# Designing a minibinder for a bacterial dehydratase

The target is a putative bacterial pterin-4-alpha-carbinolamine dehydratase, or possibly one domain of it: MAPSPLSPAEVESRLAGLDGWSLVEGKLHRELGFADFNEAFGFMARAALAAERLDHHPDWSNSWNTVTVDIVSHAAGGVTETCFALATRMSELAGGASARP

The starting design is an 83-residue minibinder: MDLKELAKLFVEIIEEAEKNPKASDEEIRERILKKLSKFSGLGKELAEAYMMGREEGLSDEEIAEVLVKVFEAMEKAQKKKSN

Modelled complex:
Amino acid sequence: MAPSPLSPAEVESRLAGLDGWSLVEGKLHRELGFADFNEAFGFMARAALAAERLDHHPDWSNSWNTVTVDIVSHAAGGVTETCFALATRMSELAGGASARP
Amino acid sequence: MDLKELAKLFVEIIEEAEKNPKASDEEIRERILKKLSKFSGLGKELAEAYMMGREEGLSDEEIAEVLVKVFEAMEKAQKKKSN
Repeated sequence: MAPSPLSPAEVESRLAGLDGWSLVEGKLHRELGFADFNEAFGFMARAALAAERLDHHPDWSNSWNTVTVDIVSHAAGGVTETCFALATRMSELAGGASARP
Repeated sequence: MDLKELAKLFVEIIEEAEKNPKASDEEIRERILKKLSKFSGLGKELAEAYMMGREEGLSDEEIAEVLVKVFEAMEKAQKKKSN
């Protein structure tokens, strides 16, 4: 029983309150830049544990001090409340790290 | 940077703790810091992530499984960069 995806209007409204995240190809997208590899590692370690607790995992990659994140629910066929919960938690864990589109 | 060695040492710490489960979370945190001191800031970041996972209610085994996947993903990215 998959949750319903949020409407496009709902997604845009929720994104307005979530700095650094955007909608790219139907997914919540953010690029996070850290001071160095150690900080990127610490972020990914913590974020992976938070994702485990939410039972919702991002599609992400790392390049040195940068982490690129895409969040969507494949089961729902779109962005859901849980997607936003993960994005919010990742923002909290990043500790205000600079995000650039 | 030798993420393979980091992961191996981290898993050894967790496996030893599981075999002798009297160690507190703080004792395990200290073992991470000590055994991984040669990795400087990475050992510290890992120790703090471990404590967060325990605070979130994840078992030692769950934490190890999640973090091994992170090690593997980041090591793969490093190999791409070095080529």

The site is mostly helical. The target's Phe37, Phe41, Met44, Ala45 and Leu49 form a nonpolar strip, bordered by Asn38, Arg46, Glu52, Arg53 and Arg89, with Trp60 and Asn62 on an adjoining strand. The binder meets it mainly through helices 3 and 4.

All structures and binding outcomes here are computed estimates, and none has been measured. Each mutant is made from the best design so far, the incumbent, and compared with it.

## Helix 3 and its neighbours

What happens on changing glutamate 48 to aspartate, in helix 3? Predicted affinity stays about level, so the starting design remains the incumbent. Glu48 only grazes the target's Arg46, whereas Asp48 forms a salt bridge with it. That pairing may bring little because water competes for both charges.

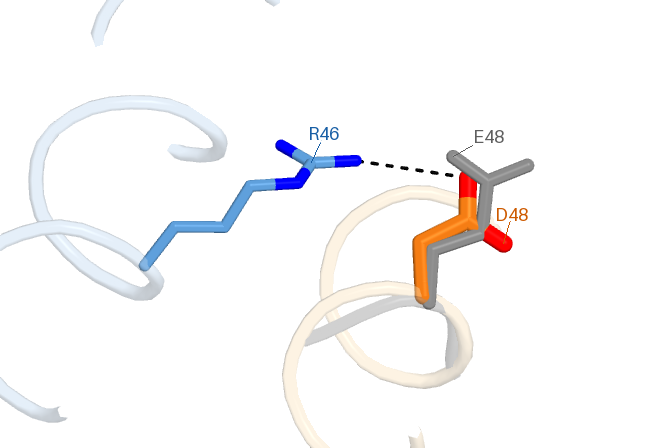
Glutamate 48 to aspartate beside target Arg46, with the old side chain gray, the new one orange and the target's residues blue. In every panel, a dashed line is a polar contact in that particular model; a bond that most other predictions lack is treated as absent in the text.

How does the binder fare with methionine 1 to leucine, methionine 52 to glycine, glutamate 56 to alanine and leucine 58 to tyrosine? Computed binding goes down. Leu1, at the chain's start, gives up target Phe37. In helix 3, Gly52 loses target Arg46 and Leu49, and Ala56 loses the salt bridge to target Arg89. The loop residue Tyr58 adds a hydrogen bond to the backbone of target Arg53, apparently too little to compensate.

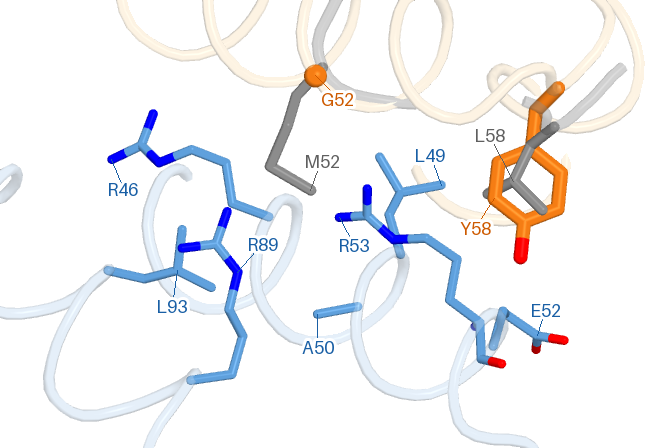
Leucine 58 to tyrosine and methionine 52 to glycine, near target Arg46, Leu49 and Arg53.

What about leucine 42 to isoleucine, methionine 52 to valine, valine 66 to tyrosine and alanine 77 to lysine? The result is a large predicted loss. In helix 3, Ile42 lets go of target Phe37, and Val52 trades target Leu49 for Leu93. In helix 4, Tyr66 hydrogen-bonds to target Glu52 but leaves Ala48, while Lys77 reaches target Ser61. Poorer coverage of the nonpolar strip is a plausible cause, though no single mutation can be blamed.

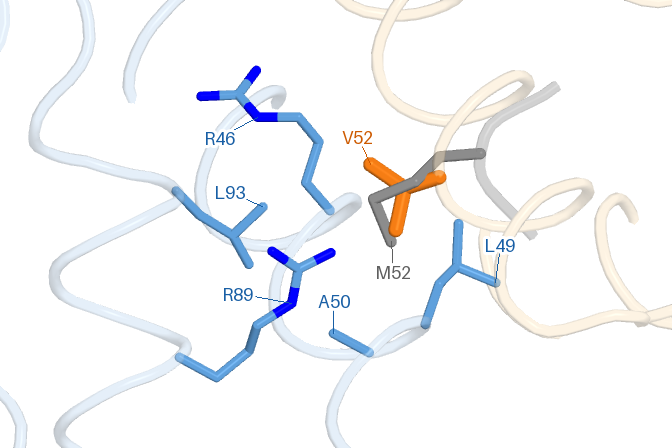
Methionine 52 to valine, with target Arg46, Leu49 and Leu93.

What does leucine 6 to lysine do in helix 1? This mutant is expected to be a weaker binder. Leu6 brushes target Phe41, while Lys6 has no lasting target contact, and the binder's Leu42 slips off target Phe37. So faint a contact explains little, but a charge may disturb this nonpolar corner.

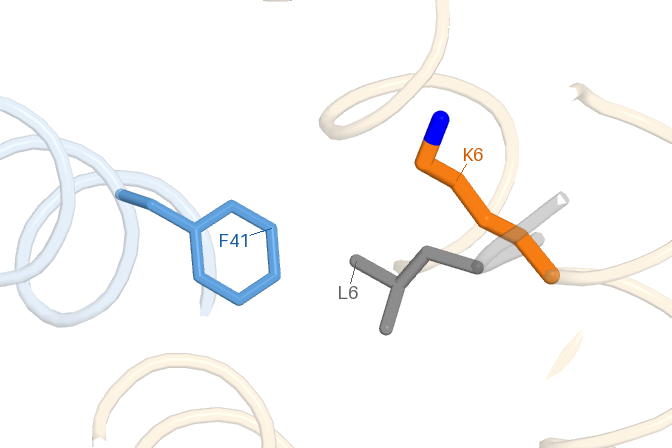
Leucine 6 to lysine, near target Phe41.

Where do leucine 46 to isoleucine, glutamate 48 to glutamine, methionine 52 to lysine and alanine 77 to arginine lead? Predicted affinity falls. Ile46 loosens its hold on target Phe41, and Gln48 still only skims target Arg46. Lys52 leaves target Leu49 and brings a positive charge close to target Arg89. That repulsion and the thinner packing may outweigh a new hydrogen bond from Arg77 to the backbone of target Asn62.

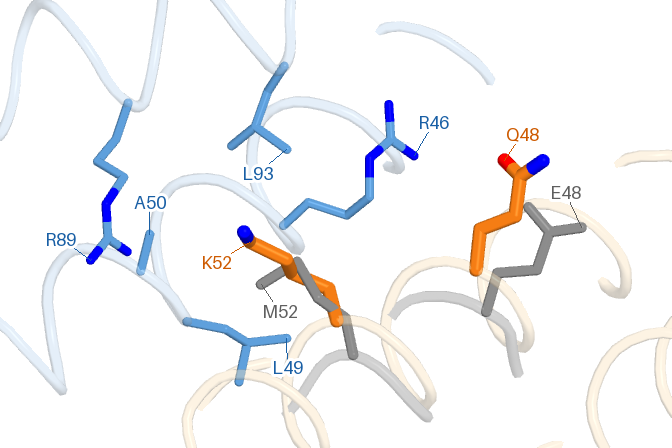
Methionine 52 to lysine and glutamate 48 to glutamine, with target Arg46, Leu49 and Arg89.

## Helices 3 and 4 along the nonpolar strip

What follows from alanine 73 to methionine, in helix 4? The mutation is predicted to stabilize the complex, and this mutant becomes the incumbent. Ala73 makes no consistent contact with the target, but Met73 lies against its Met44 and Trp60. The long, flexible side chain probably buries nonpolar surface that alanine cannot reach.

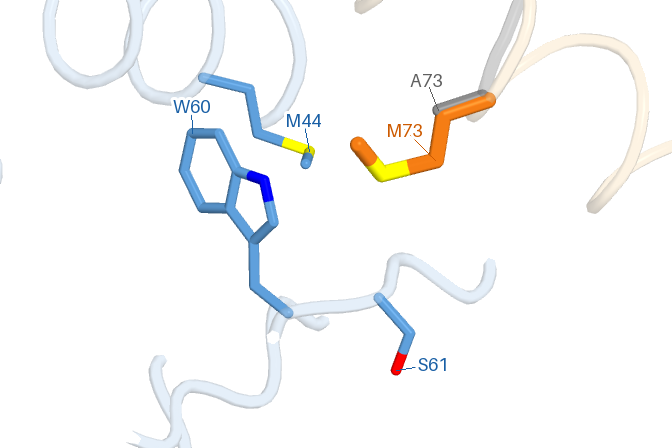
Alanine 73 to methionine, with target Met44, Trp60 and Ser61.

How do glutamate 30 to arginine, glutamate 56 to aspartate, valine 68 to threonine and methionine 74 to phenylalanine work together? They give a predicted loss. Positions 30 and 68, in helices 2 and 4, stay clear of the target. Asp56 loses the salt bridge to target Arg89 but makes a backbone hydrogen bond with target Arg53. In helix 4, Phe74 meets the same target residues as Met74: Phe37, Phe41, Met44 and Asn62. A rigid ring might fit less well, but the contacts do not settle the cause.

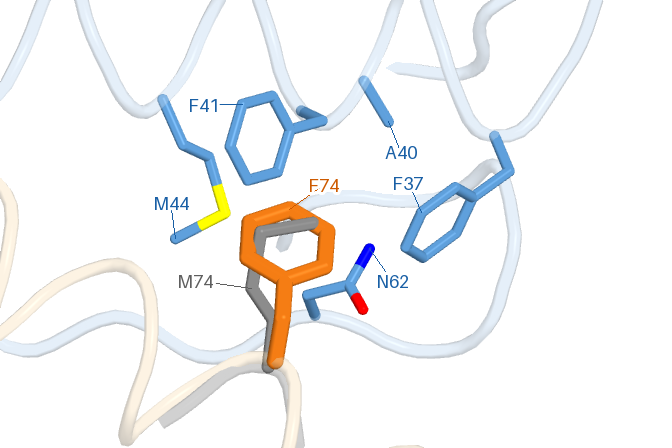
Methionine 74 to phenylalanine, among target Phe37, Phe41, Met44 and Asn62.

And if the mutations are glutamate 45 to glutamine, glutamate 56 to aspartate, aspartate 60 to asparagine and lysine 81 to arginine? Computed binding goes up, and all four carry forward into a new incumbent. In helix 3, Gln45 replaces a salt bridge to target Arg46 with a hydrogen bond, keeps target Phe41 and Gly42, and adds Asn38. The binder's Ser40 also gains a backbone hydrogen bond with that asparagine. Asp56 again gives up target Arg89, Asn60 in helix 4 stays off the interface, and the loop residue Arg81 drops lysine's contact with target Trp64. A neutral amide may suit the partly nonpolar setting of position 45, but the credit belongs to the set.

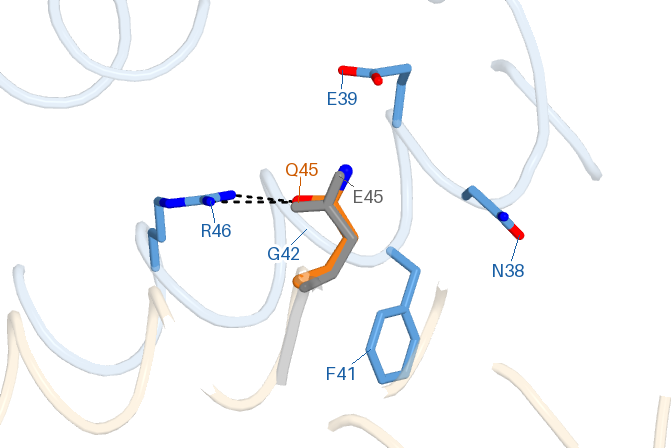
Glutamate 45 to glutamine, with target Asn38, Phe41, Gly42 and Arg46.

What comes of valine 70 to lysine, in helix 4? Predicted affinity drops. Lys70 keeps valine's contact with target Met44 and reaches Trp60, but the binder's Met73 loses that tryptophan. A charged side chain seems to displace a better-suited nonpolar one.

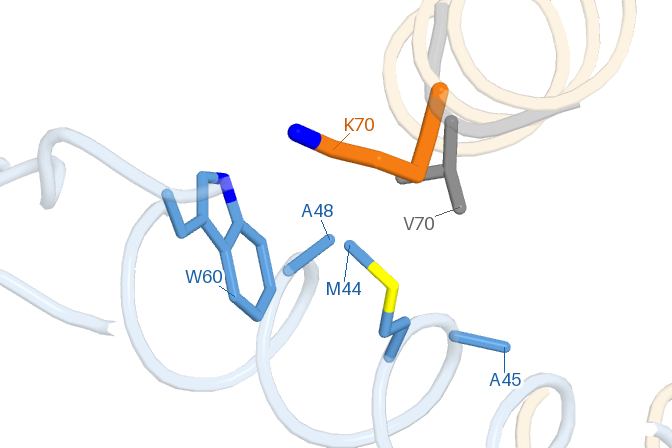
Valine 70 to lysine, near target Met44 and Trp60.

What is the effect of leucine 67 to isoleucine, in the same helix? It is predicted to destabilize the complex. Both side chains touch target Ala45 and Leu49, so the contacts offer no clear explanation. Isoleucine branches closer to the backbone, which may suit this helical position less well.

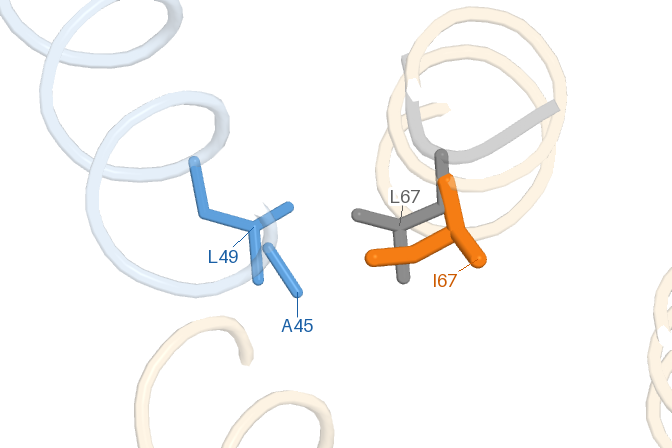
Leucine 67 to isoleucine, with target Ala45 and Leu49.

## Around the target's Arg46 and Leu49

How does glutamate 48 to aspartate behave in the present incumbent? Computed binding is essentially unchanged, and the mutation is not kept. Once again a glancing contact with target Arg46 becomes a salt bridge, with no evident benefit.

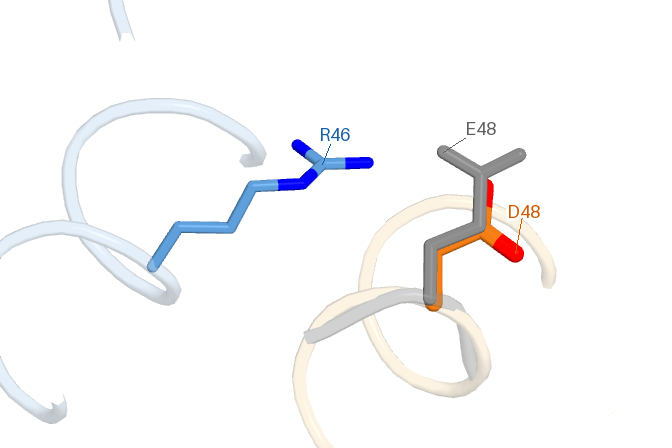
Glutamate 48 to aspartate, next to target Arg46.

What about alanine 49 to aspartate, one step along helix 3? Predicted affinity falls sharply. Ala49 nestles against target Ala45 and Arg46. Asp49 forms a salt bridge with the arginine, but the binder's Ser40 and Gln45 both lose target Asn38. Forcing a larger, charged group into this snug spot probably costs far more than the bridge returns.

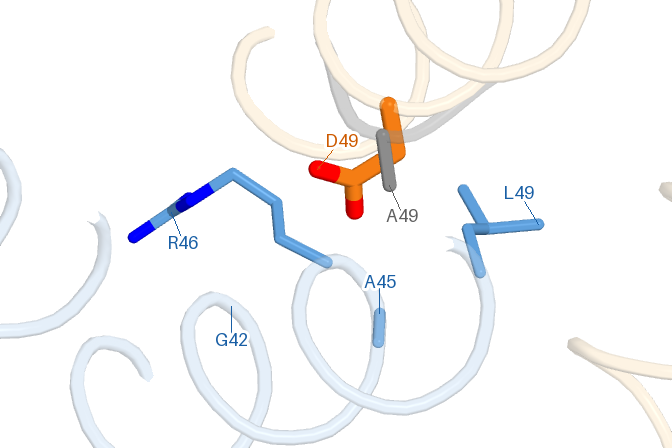
Alanine 49 to aspartate, with target Gly42, Ala45, Arg46 and Leu49.

What results from glutamate 48 to aspartate, methionine 52 to leucine, leucine 58 to methionine and alanine 77 to valine? The mutant is expected to bind more weakly. Asp48 makes its usual salt bridge, Leu52 retains target Arg46, Met58 adds target Arg53, and Val77 hardly engages the target. Elsewhere, the binder's Leu6 loses target Phe41 and its Ala49 loses target Arg46. Since Asp48 alone is neutral, suspicion falls on the other mutations or their combination.

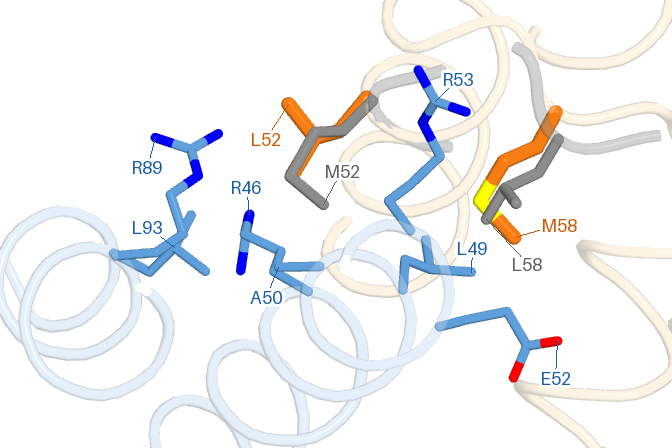
Leucine 58 to methionine and methionine 52 to leucine, near target Arg46, Leu49 and Arg53.

How does the complex respond to glutamine 45 to asparagine, leucine 46 to methionine, leucine 58 to valine and valine 66 to leucine? Computed binding goes down steeply. Asn45 hydrogen-bonds to target Asn38 and Arg46 but leaves Phe41, which Met46 now rests against. Val58 falls out of contact, and Leu66 loses target Ala48 and Leu49. With both 58 and 66 withdrawn from target Leu49, the added hydrogen bonds seem a poor exchange for nonpolar packing.

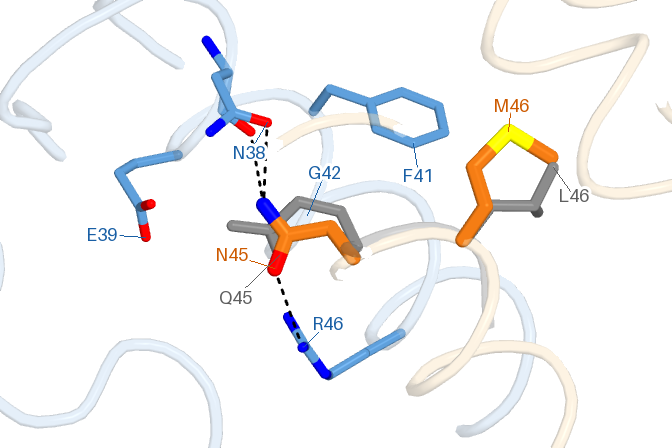
Glutamine 45 to asparagine and leucine 46 to methionine, with target Asn38, Phe41 and Arg46.

## Loops and helix ends

Does alanine 23 to isoleucine, in a loop, make a difference? Predicted affinity holds about steady, and the incumbent stays. Neither side chain engages the target, so the added bulk presumably has nothing to bind.

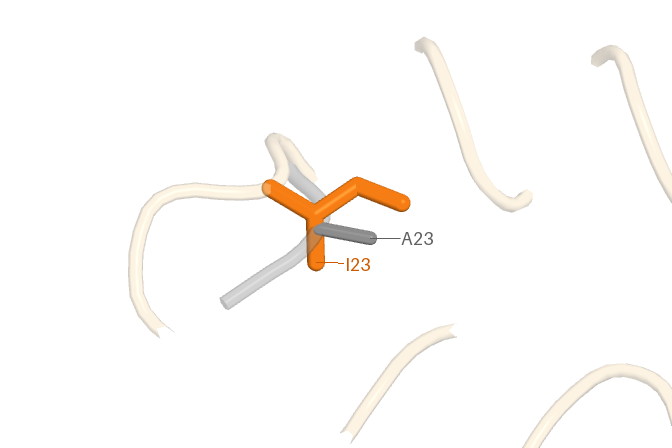
Alanine 23 to isoleucine, with no target residue close enough to be drawn.

What happens with alanine 77 to glycine, late in helix 4? There is no clear predicted gain or loss, so alanine stays. Both residues merely brush target Asn62, suggesting that the methyl group contributes little.

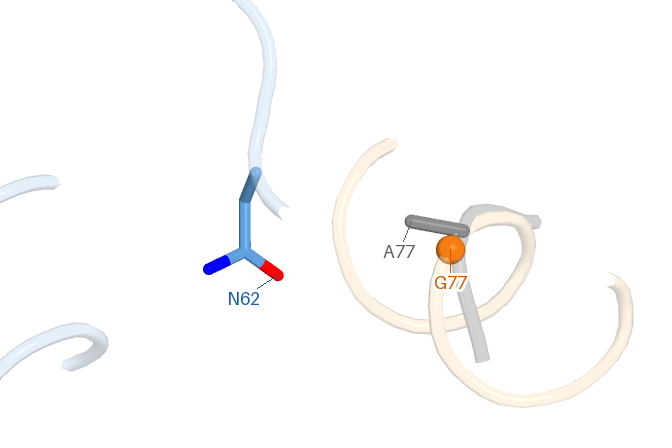
Alanine 77 to glycine, near target Asn62.

What of leucine 6 to proline, glutamate 48 to glutamine, leucine 58 to methionine and alanine 77 to methionine? Computed binding stays much the same, and none is adopted. Pro6 loses target Phe41, and the binder's Leu42 loses target Phe37 and Asn38. Meanwhile Gln48 hydrogen-bonds to target Arg46, Met58 adds target Arg53, and Met77 settles against target Ser61 and Asn62. These shifts may cancel, so proline is not shown to be harmless on its own.

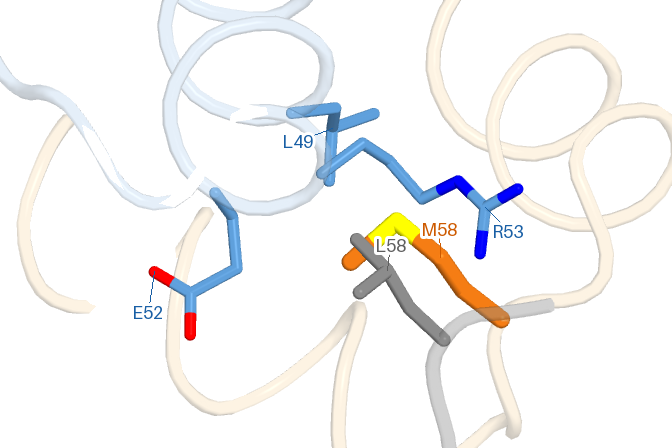
Leucine 58 to methionine, with target Leu49, Glu52 and Arg53.

What does leucine 42 to lysine do near the start of helix 3? It brings a predicted loss. Leu42 touches target Phe37, Asn38 and Phe41, whereas Lys42 keeps only the asparagine. The aromatic rings likely prefer a nonpolar partner.

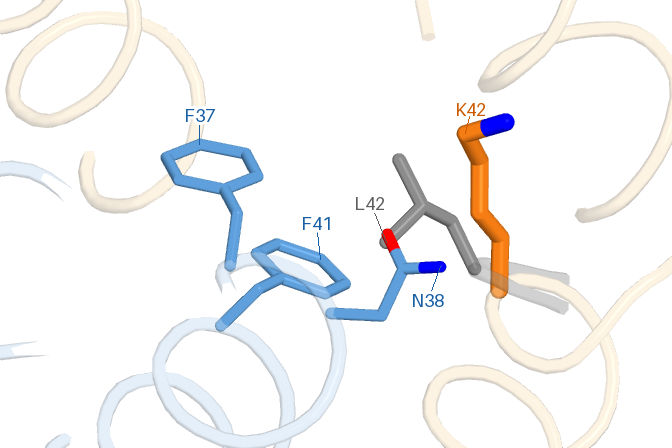
Leucine 42 to lysine, with target Phe37, Asn38 and Phe41.

## The interface as a whole

The best design overall is the standing incumbent: MDLKELAKLFVEIIEEAEKNPKASDEEIRERILKKLSKFSGLGKQLAEAYMMGREDGLSNEEIAEVLVKVFEMMEKAQKKRSN

It carries alanine 73 to methionine, glutamate 45 to glutamine, glutamate 56 to aspartate, aspartate 60 to asparagine and lysine 81 to arginine. It is expected to be a stronger binder than the starting design, and its interface is predicted with confidence.

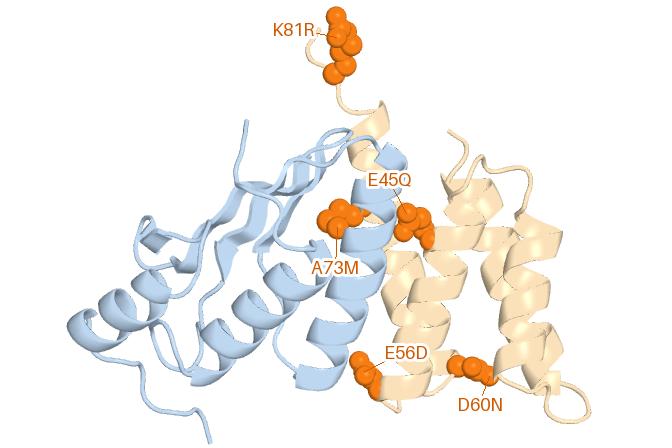
The whole final complex, with the target pale blue, the binder pale orange and the side chains that differ from the start as orange spheres.

The predictions favor close nonpolar coverage of the target's helical strip. The binder's Leu42, Phe71 and Met74 cover target Phe41, with Leu42 and Met74 also on Phe37. Binder Leu58, Ile63, Val66 and Leu67 surround target Leu49, and leucine fares better than isoleucine at 67. Binder Val70 meets target Met44, while a long nonpolar side chain at 73 extends the interface to target Trp60, the only predicted gain traced to a single mutation.

In helix 3, the predictions favor a small, uncharged residue at 49. Glutamine at 45, aspartate at 56 and methionine at 52 are reasonable choices, though they are never varied alone. Positions 23, 48 and 77 tolerate the single mutations tried. What the predictions disfavor is charge at binder positions 6, 42, 49 and 70, and, more tentatively, giving up nonpolar packing for extra polar contacts.